A phenylalanine near the end of the target chain lies where a helix and a strand of the starting binder both meet it. The target is a PAN-3 domain-containing protein from Caenorhabditis, and its partner is an 87-residue minibinder. All structures and binding effects described here are computed, not measured.

Target sequence: MYRAAGLVALLALSVHAVLEDSSNTAFQLGANATIGLPVSANYRREIRTCTTTCNYDEQLYRVCNGKNKKTCGYWESVKTKKKVASGKTTYNKNKKALIIKNMKESDFGKYMTGNKKTSRYVEQIVSFGK

Starting binder: MEEEGKRKYITLKVEAYFKPGSPTEELLEEAEKGAKKILEKAEKSDFLKEKYPNYRPRSVIVAIRKRPGKRDKATYTVVLERVEEEE

Predicted structure:
Amino acid sequence: MYRAAGLVALLALSVHAVLEDSSNTAFQLGANATIGLPVSANYRREIRTCTTTCNYDEQLYRVCNGKNKKTCGYWESVKTKKKVASGKTTYNKNKKALIIKNMKESDFGKYMTGNKKTSRYVEQIVSFGK
Amino acid sequence: MEEEGKRKYITLKVEAYFKPGSPTEELLEEAEKGAKKILEKAEKSDFLKEKYPNYRPRSVIVAIRKRPGKRDKATYTVVLERVEEEE
């Protein structure tokens, strides 16, 4: 019965006040996401997949460059080589960001440049209360 | 360094860590329970009433970070809304 809930309850009494804007790396399910990453030929992400157990799946996105039409523009599992579920994804060079439309549960995770030198977490936002 | 302003909202953050690799349903259930408890405690907190007398807790926003090889993290953002000085 006890999990991490007890840790949360104790911290509420000593809440440290921080004034900040919403992160642009956290999005609601179904939102359009803008994920800042430097220009790269490929992007990678680690997405949790669960069956009987939960494991992380590394996925690859190849930016379309006019010469790779058959293999660009979608996320695929590195392990299985199969296209995976995702929101429609493009890279916008002017914004230096991946754009994912209609975020699905399978779009939240760790995103990286193809060489993995730059990474950031893309978090799922849920809202409680009124 | 923030100026004392009449911001419409103030946010307070609380972080919690979960055991690694929990199924999404269990993680979301625990996050919901935690958020409700945090909001309830914030509403009753004498410390918050004293420190932010013109603000009232209204909601808790949870950002869930699934971290490969580490504990999953929940960041709870308590949203305090400015109330008007009544006459």

That phenylalanine is target F128. The binder's second strand pairs with the target backbone from Q124 to K130, and the following loop meets target R48 and Y56. Each round mutates the template, meaning the best binder so far.

What does D72→E do in the binder loop facing target R48? Predicted affinity rises, and this becomes the template. Glutamate keeps aspartate's salt bridge to R48 and, in a shifted pose, also rests against that arginine and hydrogen-bonds to target Y56. Its extra methylene probably allows a closer fit while preserving the charge.

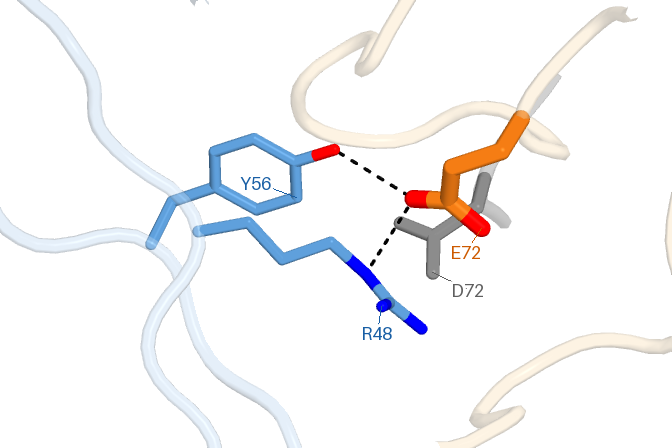
D72→E is shown with target R48 and Y56, with the old side chain gray, the new one orange and target residues blue. The close-ups each come from a single predicted structure, whose polar contacts are dashed; the description keeps to bonds found in a majority of the models.

How does E72→P fare at the same position? Predicted affinity falls sharply, and glutamate stays. No reliable binding arrangement emerges. Proline has no carboxylate to offer target R48 or Y56, and its ring may also distort the loop.

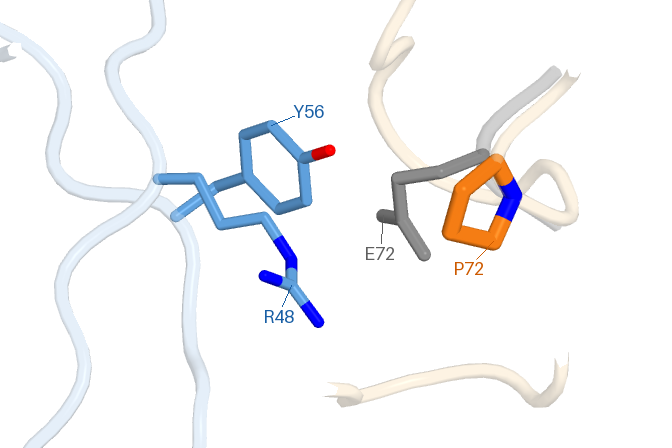
E72→P is laid onto the earlier design's pose, beside target R48 and Y56.

What follows from T24→N + E32→K, both in the first helix? The pair is predicted to be advantageous and is carried forward. As the pose shifts, position 24 leaves target E105, hydrogen-bonds to the backbone and side chain of target R48, and touches target C50. Position 32 moves from target F128 to V126. Binder K36 gains contact with F128 as binder V62 loses it, and binder I61 meets target I125. Asparagine's amide plausibly suits its polar surroundings, but neither mutation can be credited alone.

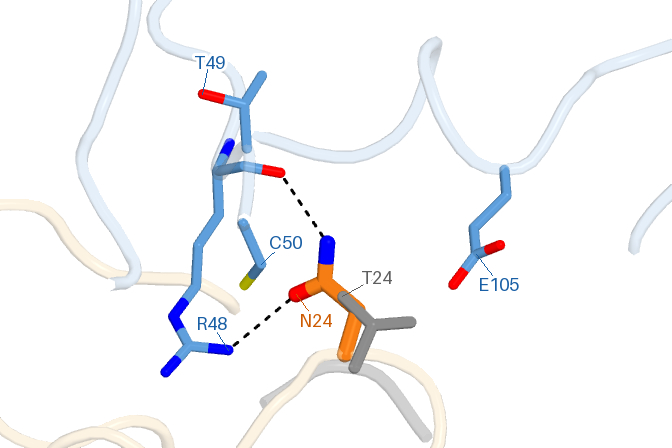
T24→N appears with target R48, T49, C50 and E105.

Does I61→V, in the second strand, make a difference? It is predicted to be tolerated, with about the same affinity, and the template keeps isoleucine. Both side chains lie against target I125, suggesting that the extra carbon matters little.

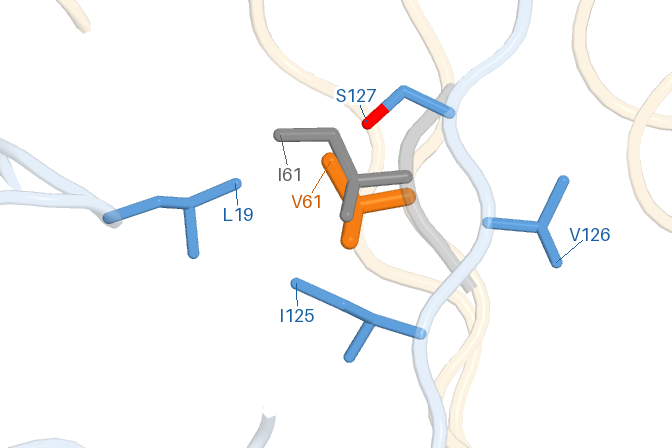
I61→V is shown near target L19, I125, V126 and S127.

What about F18→L + K41→E, in a loop and the first helix respectively? Predicted affinity is higher, and both join the template. Position 18 has no lasting target contact before or after, while position 41 goes from none to grazing target L7. The pose shifts, and binder R58 no longer holds its positive charge close to target K130. That repulsion also disappears with I61→V, without benefit, so the contacts leave this gain unexplained.

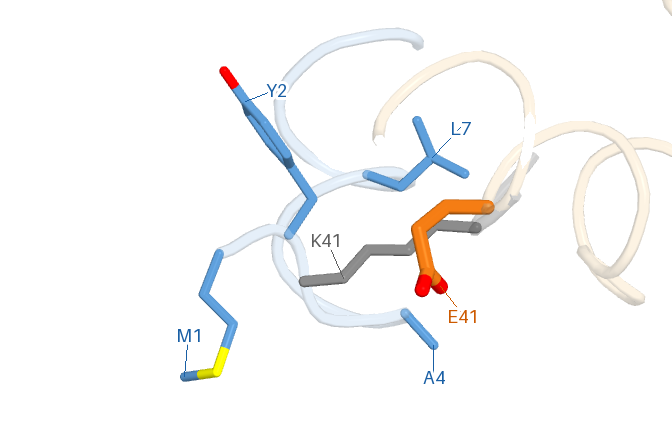
K41→E is drawn with target M1, Y2, A4 and L7.

How does the second strand respond to V60→W + I64→K? The combination is predicted to be severely damaging and is dropped. In the template, these positions form backbone hydrogen bonds with target F128 and Q124; the variant cannot be placed with confidence. A bulky ring, a new charge or both may disrupt the strand pairing.

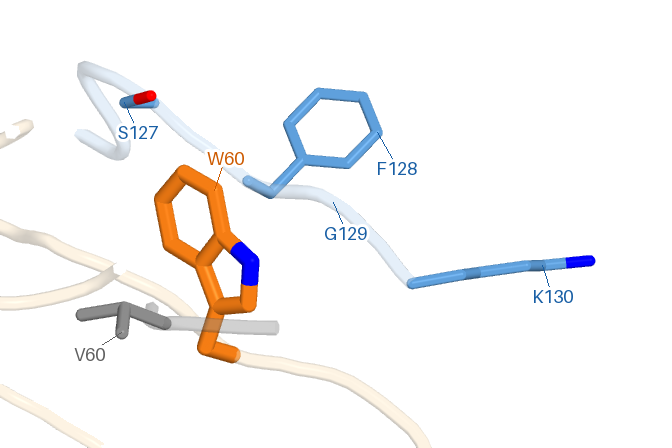
V60→W is shown beside target S127 through K130.

What happens with R58→E + R65→H, toward opposite ends of that strand? Predicted affinity falls, so both arginines remain. E58 keeps the backbone pairing with target K130 but loses arginine's additional hydrogen bond and packing there. H65 trades a salt bridge with target E123 for a hydrogen bond and leaves target Y121. Although binder R67 picks up a salt bridge to E123, binder K66 and P68 lose some packing. Arginine's reach may matter at either position.

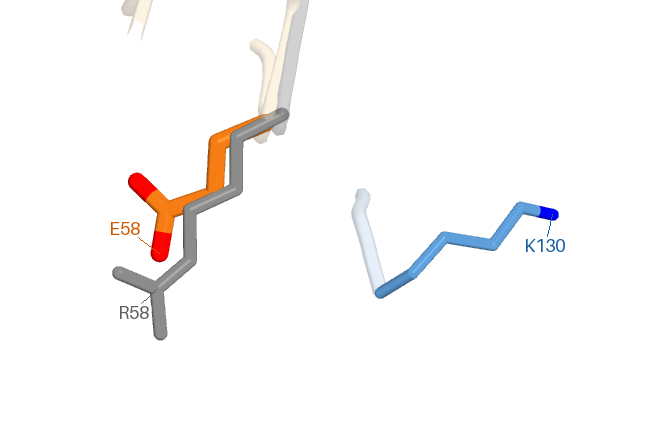
R58→E appears next to target K130.

Where does P23→Y, just before the first helix, take the design? Predicted affinity is much lower, and proline stays. Proline only skims target R48, C50 and C54, whereas tyrosine leans on target T52 and C54 and hydrogen-bonds to the T52 backbone. Binder I61 loses target I125, but the contacts hardly explain so large a drop. Proline's rigidity may help position binder S22 and N24.

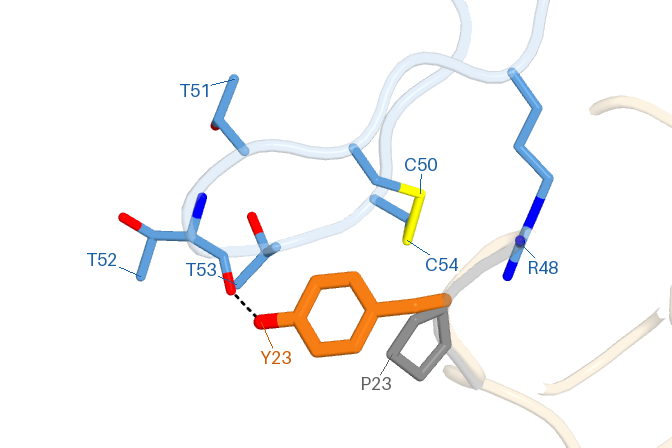
P23→Y is shown with target R48 and C50 through C54.

What is the effect of S59→Y in the second strand? Predicted affinity falls steeply, leaving the template unchanged. Serine fits against target G129, while tyrosine merely brushes target F128. The shifted binder gains packing on target L7, but its K32 and A35 leave F128 and its R58 loses backbone pairing with target K130. The ring is probably too large for this close approach.

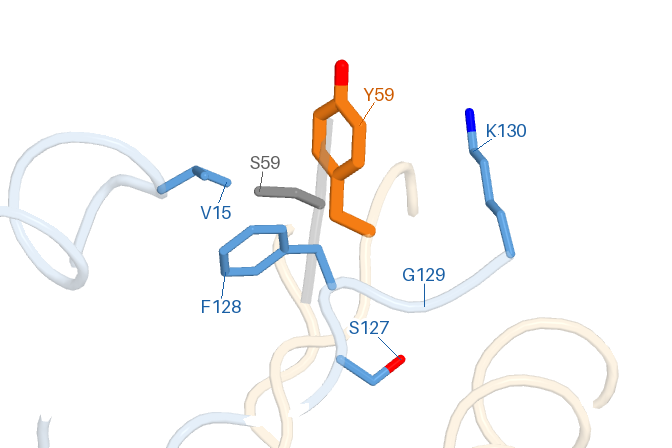
S59→Y is drawn with target V15 and S127 through K130.

How does K37→Q + L39→K play out in the first helix? It is predicted to be highly damaging and is discarded. Position 37 makes no persistent target contact in either form. Leucine at 39 rests on target F128, which lysine fails to do. Binder K32 also leaves that ring, and binder R58 and V60 lose their backbone pairing. Placing a charge beside the phenylalanine is a likely cause, though the mutations are not tested apart.

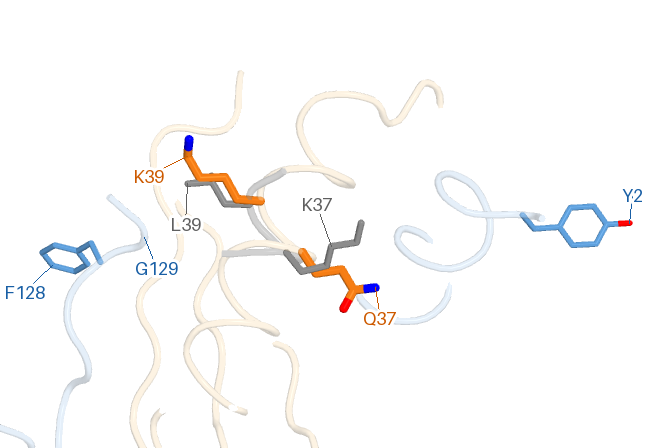
K37→Q + L39→K is shown with target Y2, F128 and G129.

What does E41→A do farther along that helix? Predicted affinity is lower, so glutamate is retained. Both residues only graze target L7, and binder V14 gains contact with target L11, neither of which explains the loss. Since the glutamate design outranks those with alanine or lysine here, negative charge may help indirectly.

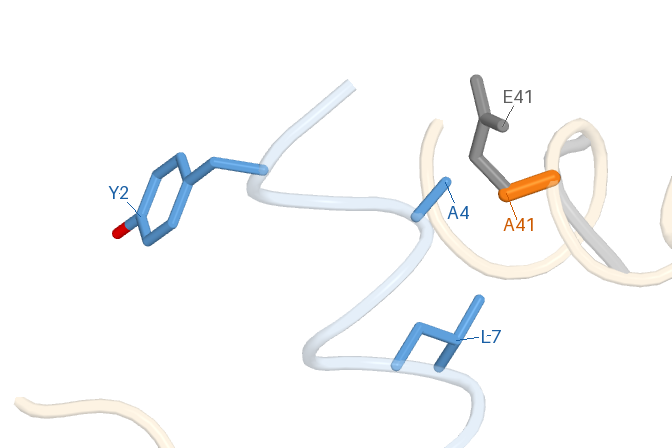
E41→A appears near target Y2, A4 and L7.

What comes of N24→W at the start of the helix? Predicted affinity falls a long way, and asparagine stays. The variant has no dependable pose to inspect. Tryptophan's large ring probably cannot reproduce the compact amide's hydrogen bonding to target R48.

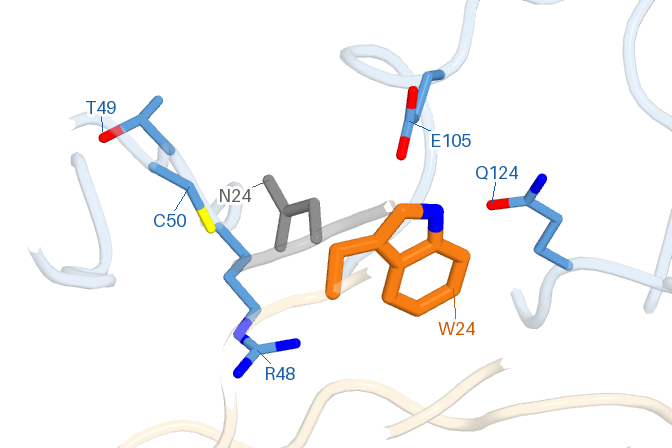
N24→W is shown among target R48, T49, C50, E105 and Q124.

How does the loop after the second strand take K66→F + E72→D? Predicted affinity is far lower, and neither mutation is kept. F66 retains lysine's contacts with target R48 and Y56 and adds target F108. D72 keeps the salt bridge and hydrogen bond but no longer lies against R48. Elsewhere, binder N24 loses its bond to the R48 backbone, and binder K36 and I61 lose packing. The opening round suggests that aspartate bears part of the cost; phenylalanine's share is unknown.

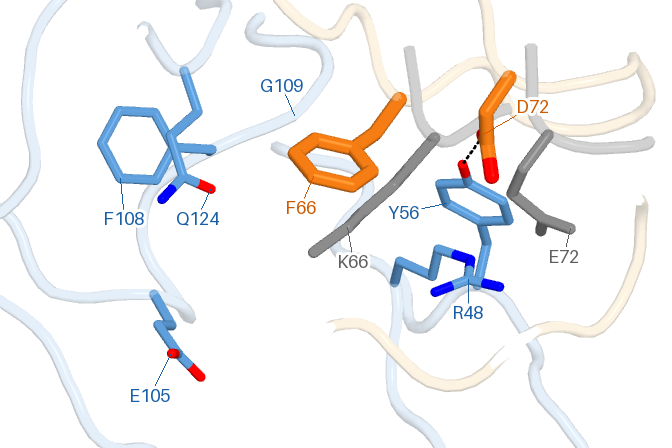
K66→F + E72→D is drawn with target residues including R48, Y56 and F108.

What results from L27→Y + K36→F in the first helix? Together they are predicted to be very damaging, and the template stands. Tyrosine turns a glancing contact with target R48 into packing and a hydrogen bond, while F36 meets target F128 as lysine does. Binder V62 switches its packing from target V126 to F128. These contacts do not account for the loss, though the rings might disturb how the helix sits against the strand.

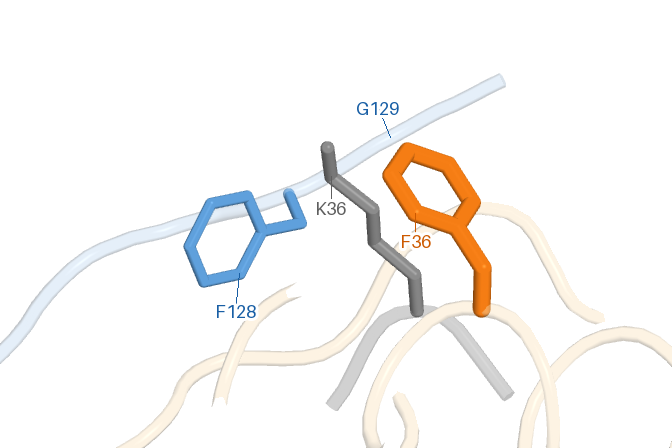
K36→F is shown beside target F128 and G129.

How does A35→T + Y52→M, in the first helix and a later loop, compare? Predicted affinity falls, and the pair is set aside. Threonine still touches target F128, while methionine loses tyrosine's faint contact with target V15. Binder K36 leaves F128, and binder R58 and V60 lose their backbone pairing. A branched side chain at 35 may crowd the ring, but position 52 could contribute too.

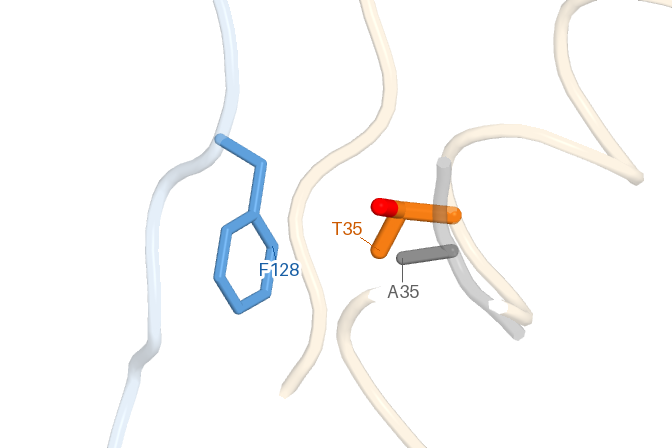
A35→T appears with target F128.

What does L39→I + A63→D bring to the first helix and second strand? Predicted affinity is much lower, so the template holds. With no trustworthy pose, any explanation is tentative. Aspartate could repel target E123, which alanine lies against, and isoleucine's branching could spoil the fit leucine has with target F128.

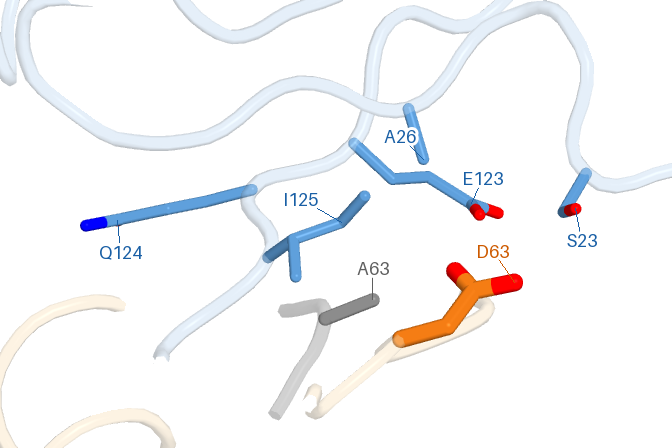
A63→D is shown near target S23, A26 and E123 through I125.

What happens with I10→L + I61→R, in the first and second strands? The pair is predicted to be damaging and is not adopted. Position 10 goes from no stable contact to brushing target V15. Arginine keeps isoleucine's contact with target I125 and adds a salt bridge to target E20. The contacts alone do not explain the decline; restraining a flexible, charged side chain may cost more than the bridge returns, or leucine may unsettle the first strand.

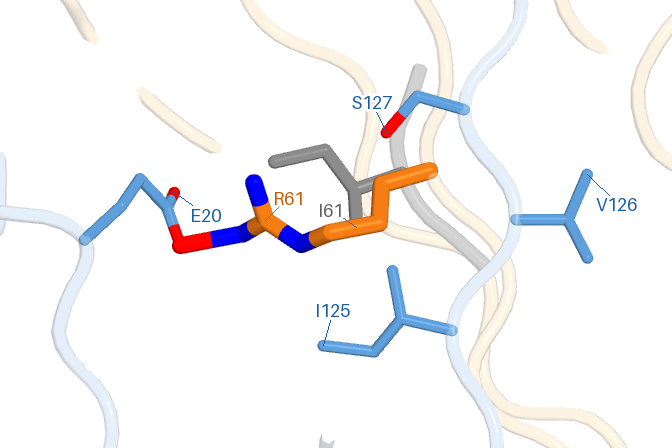
I61→R is drawn with target E20 and I125 through S127.

The best design overall carries F18→L + T24→N + E32→K + K41→E + D72→E. Its predicted affinity is far higher than the starting binder's, and its interface is modelled with confidence.

Final binder: MEEEGKRKYITLKVEAYLKPGSPNEELLEEAKKGAKKILEEAEKSDFLKEKYPNYRPRSVIVAIRKRPGKREKATYTVVLERVEEEE

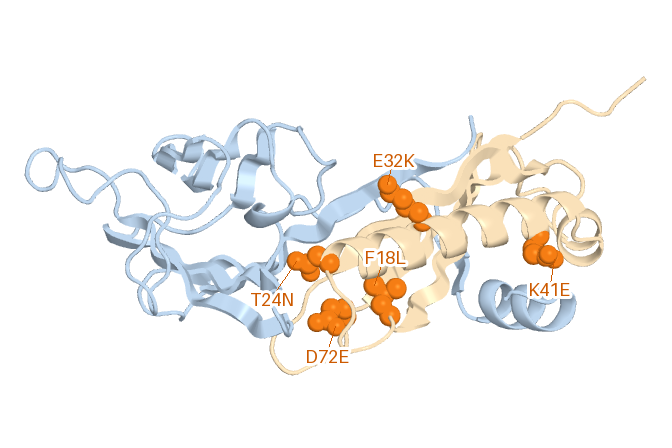
The final complex shows the target in pale blue and the binder in pale orange, with side chains that differ from the start as orange spheres.

For this target, the predictions favor a binder strand whose backbone, at positions 58, 60, 62 and 64, pairs with target K130, F128, V126 and Q124. Along it they favor small residues at 59 and 63, isoleucine or valine at 61 against target I125, and arginines at 58 and 65, the latter reaching target Y121 and E123. Target F128 is best surrounded by binder K32, A35, K36 and L39, which offer aliphatic surface and room for the ring. Around target R48 and Y56, the preferred binder residues are proline at 23, a compact hydrogen-bonding asparagine at 24, lysine at 66 and glutamate at 72. Glutamate is also favored at binder position 41, on the fringe of the interface.

The predictions argue against large aromatics at binder positions 23, 24 and 59, and against proline at 72. Less certainly, because the mutations come in pairs, they disfavor new charges at 39, 61, 63 and 64 and added bulk at 27, 35, 36, 60 and 66. Preserving the strand pairing and the fit around target F128 and R48 appears to matter more than adding new contacts.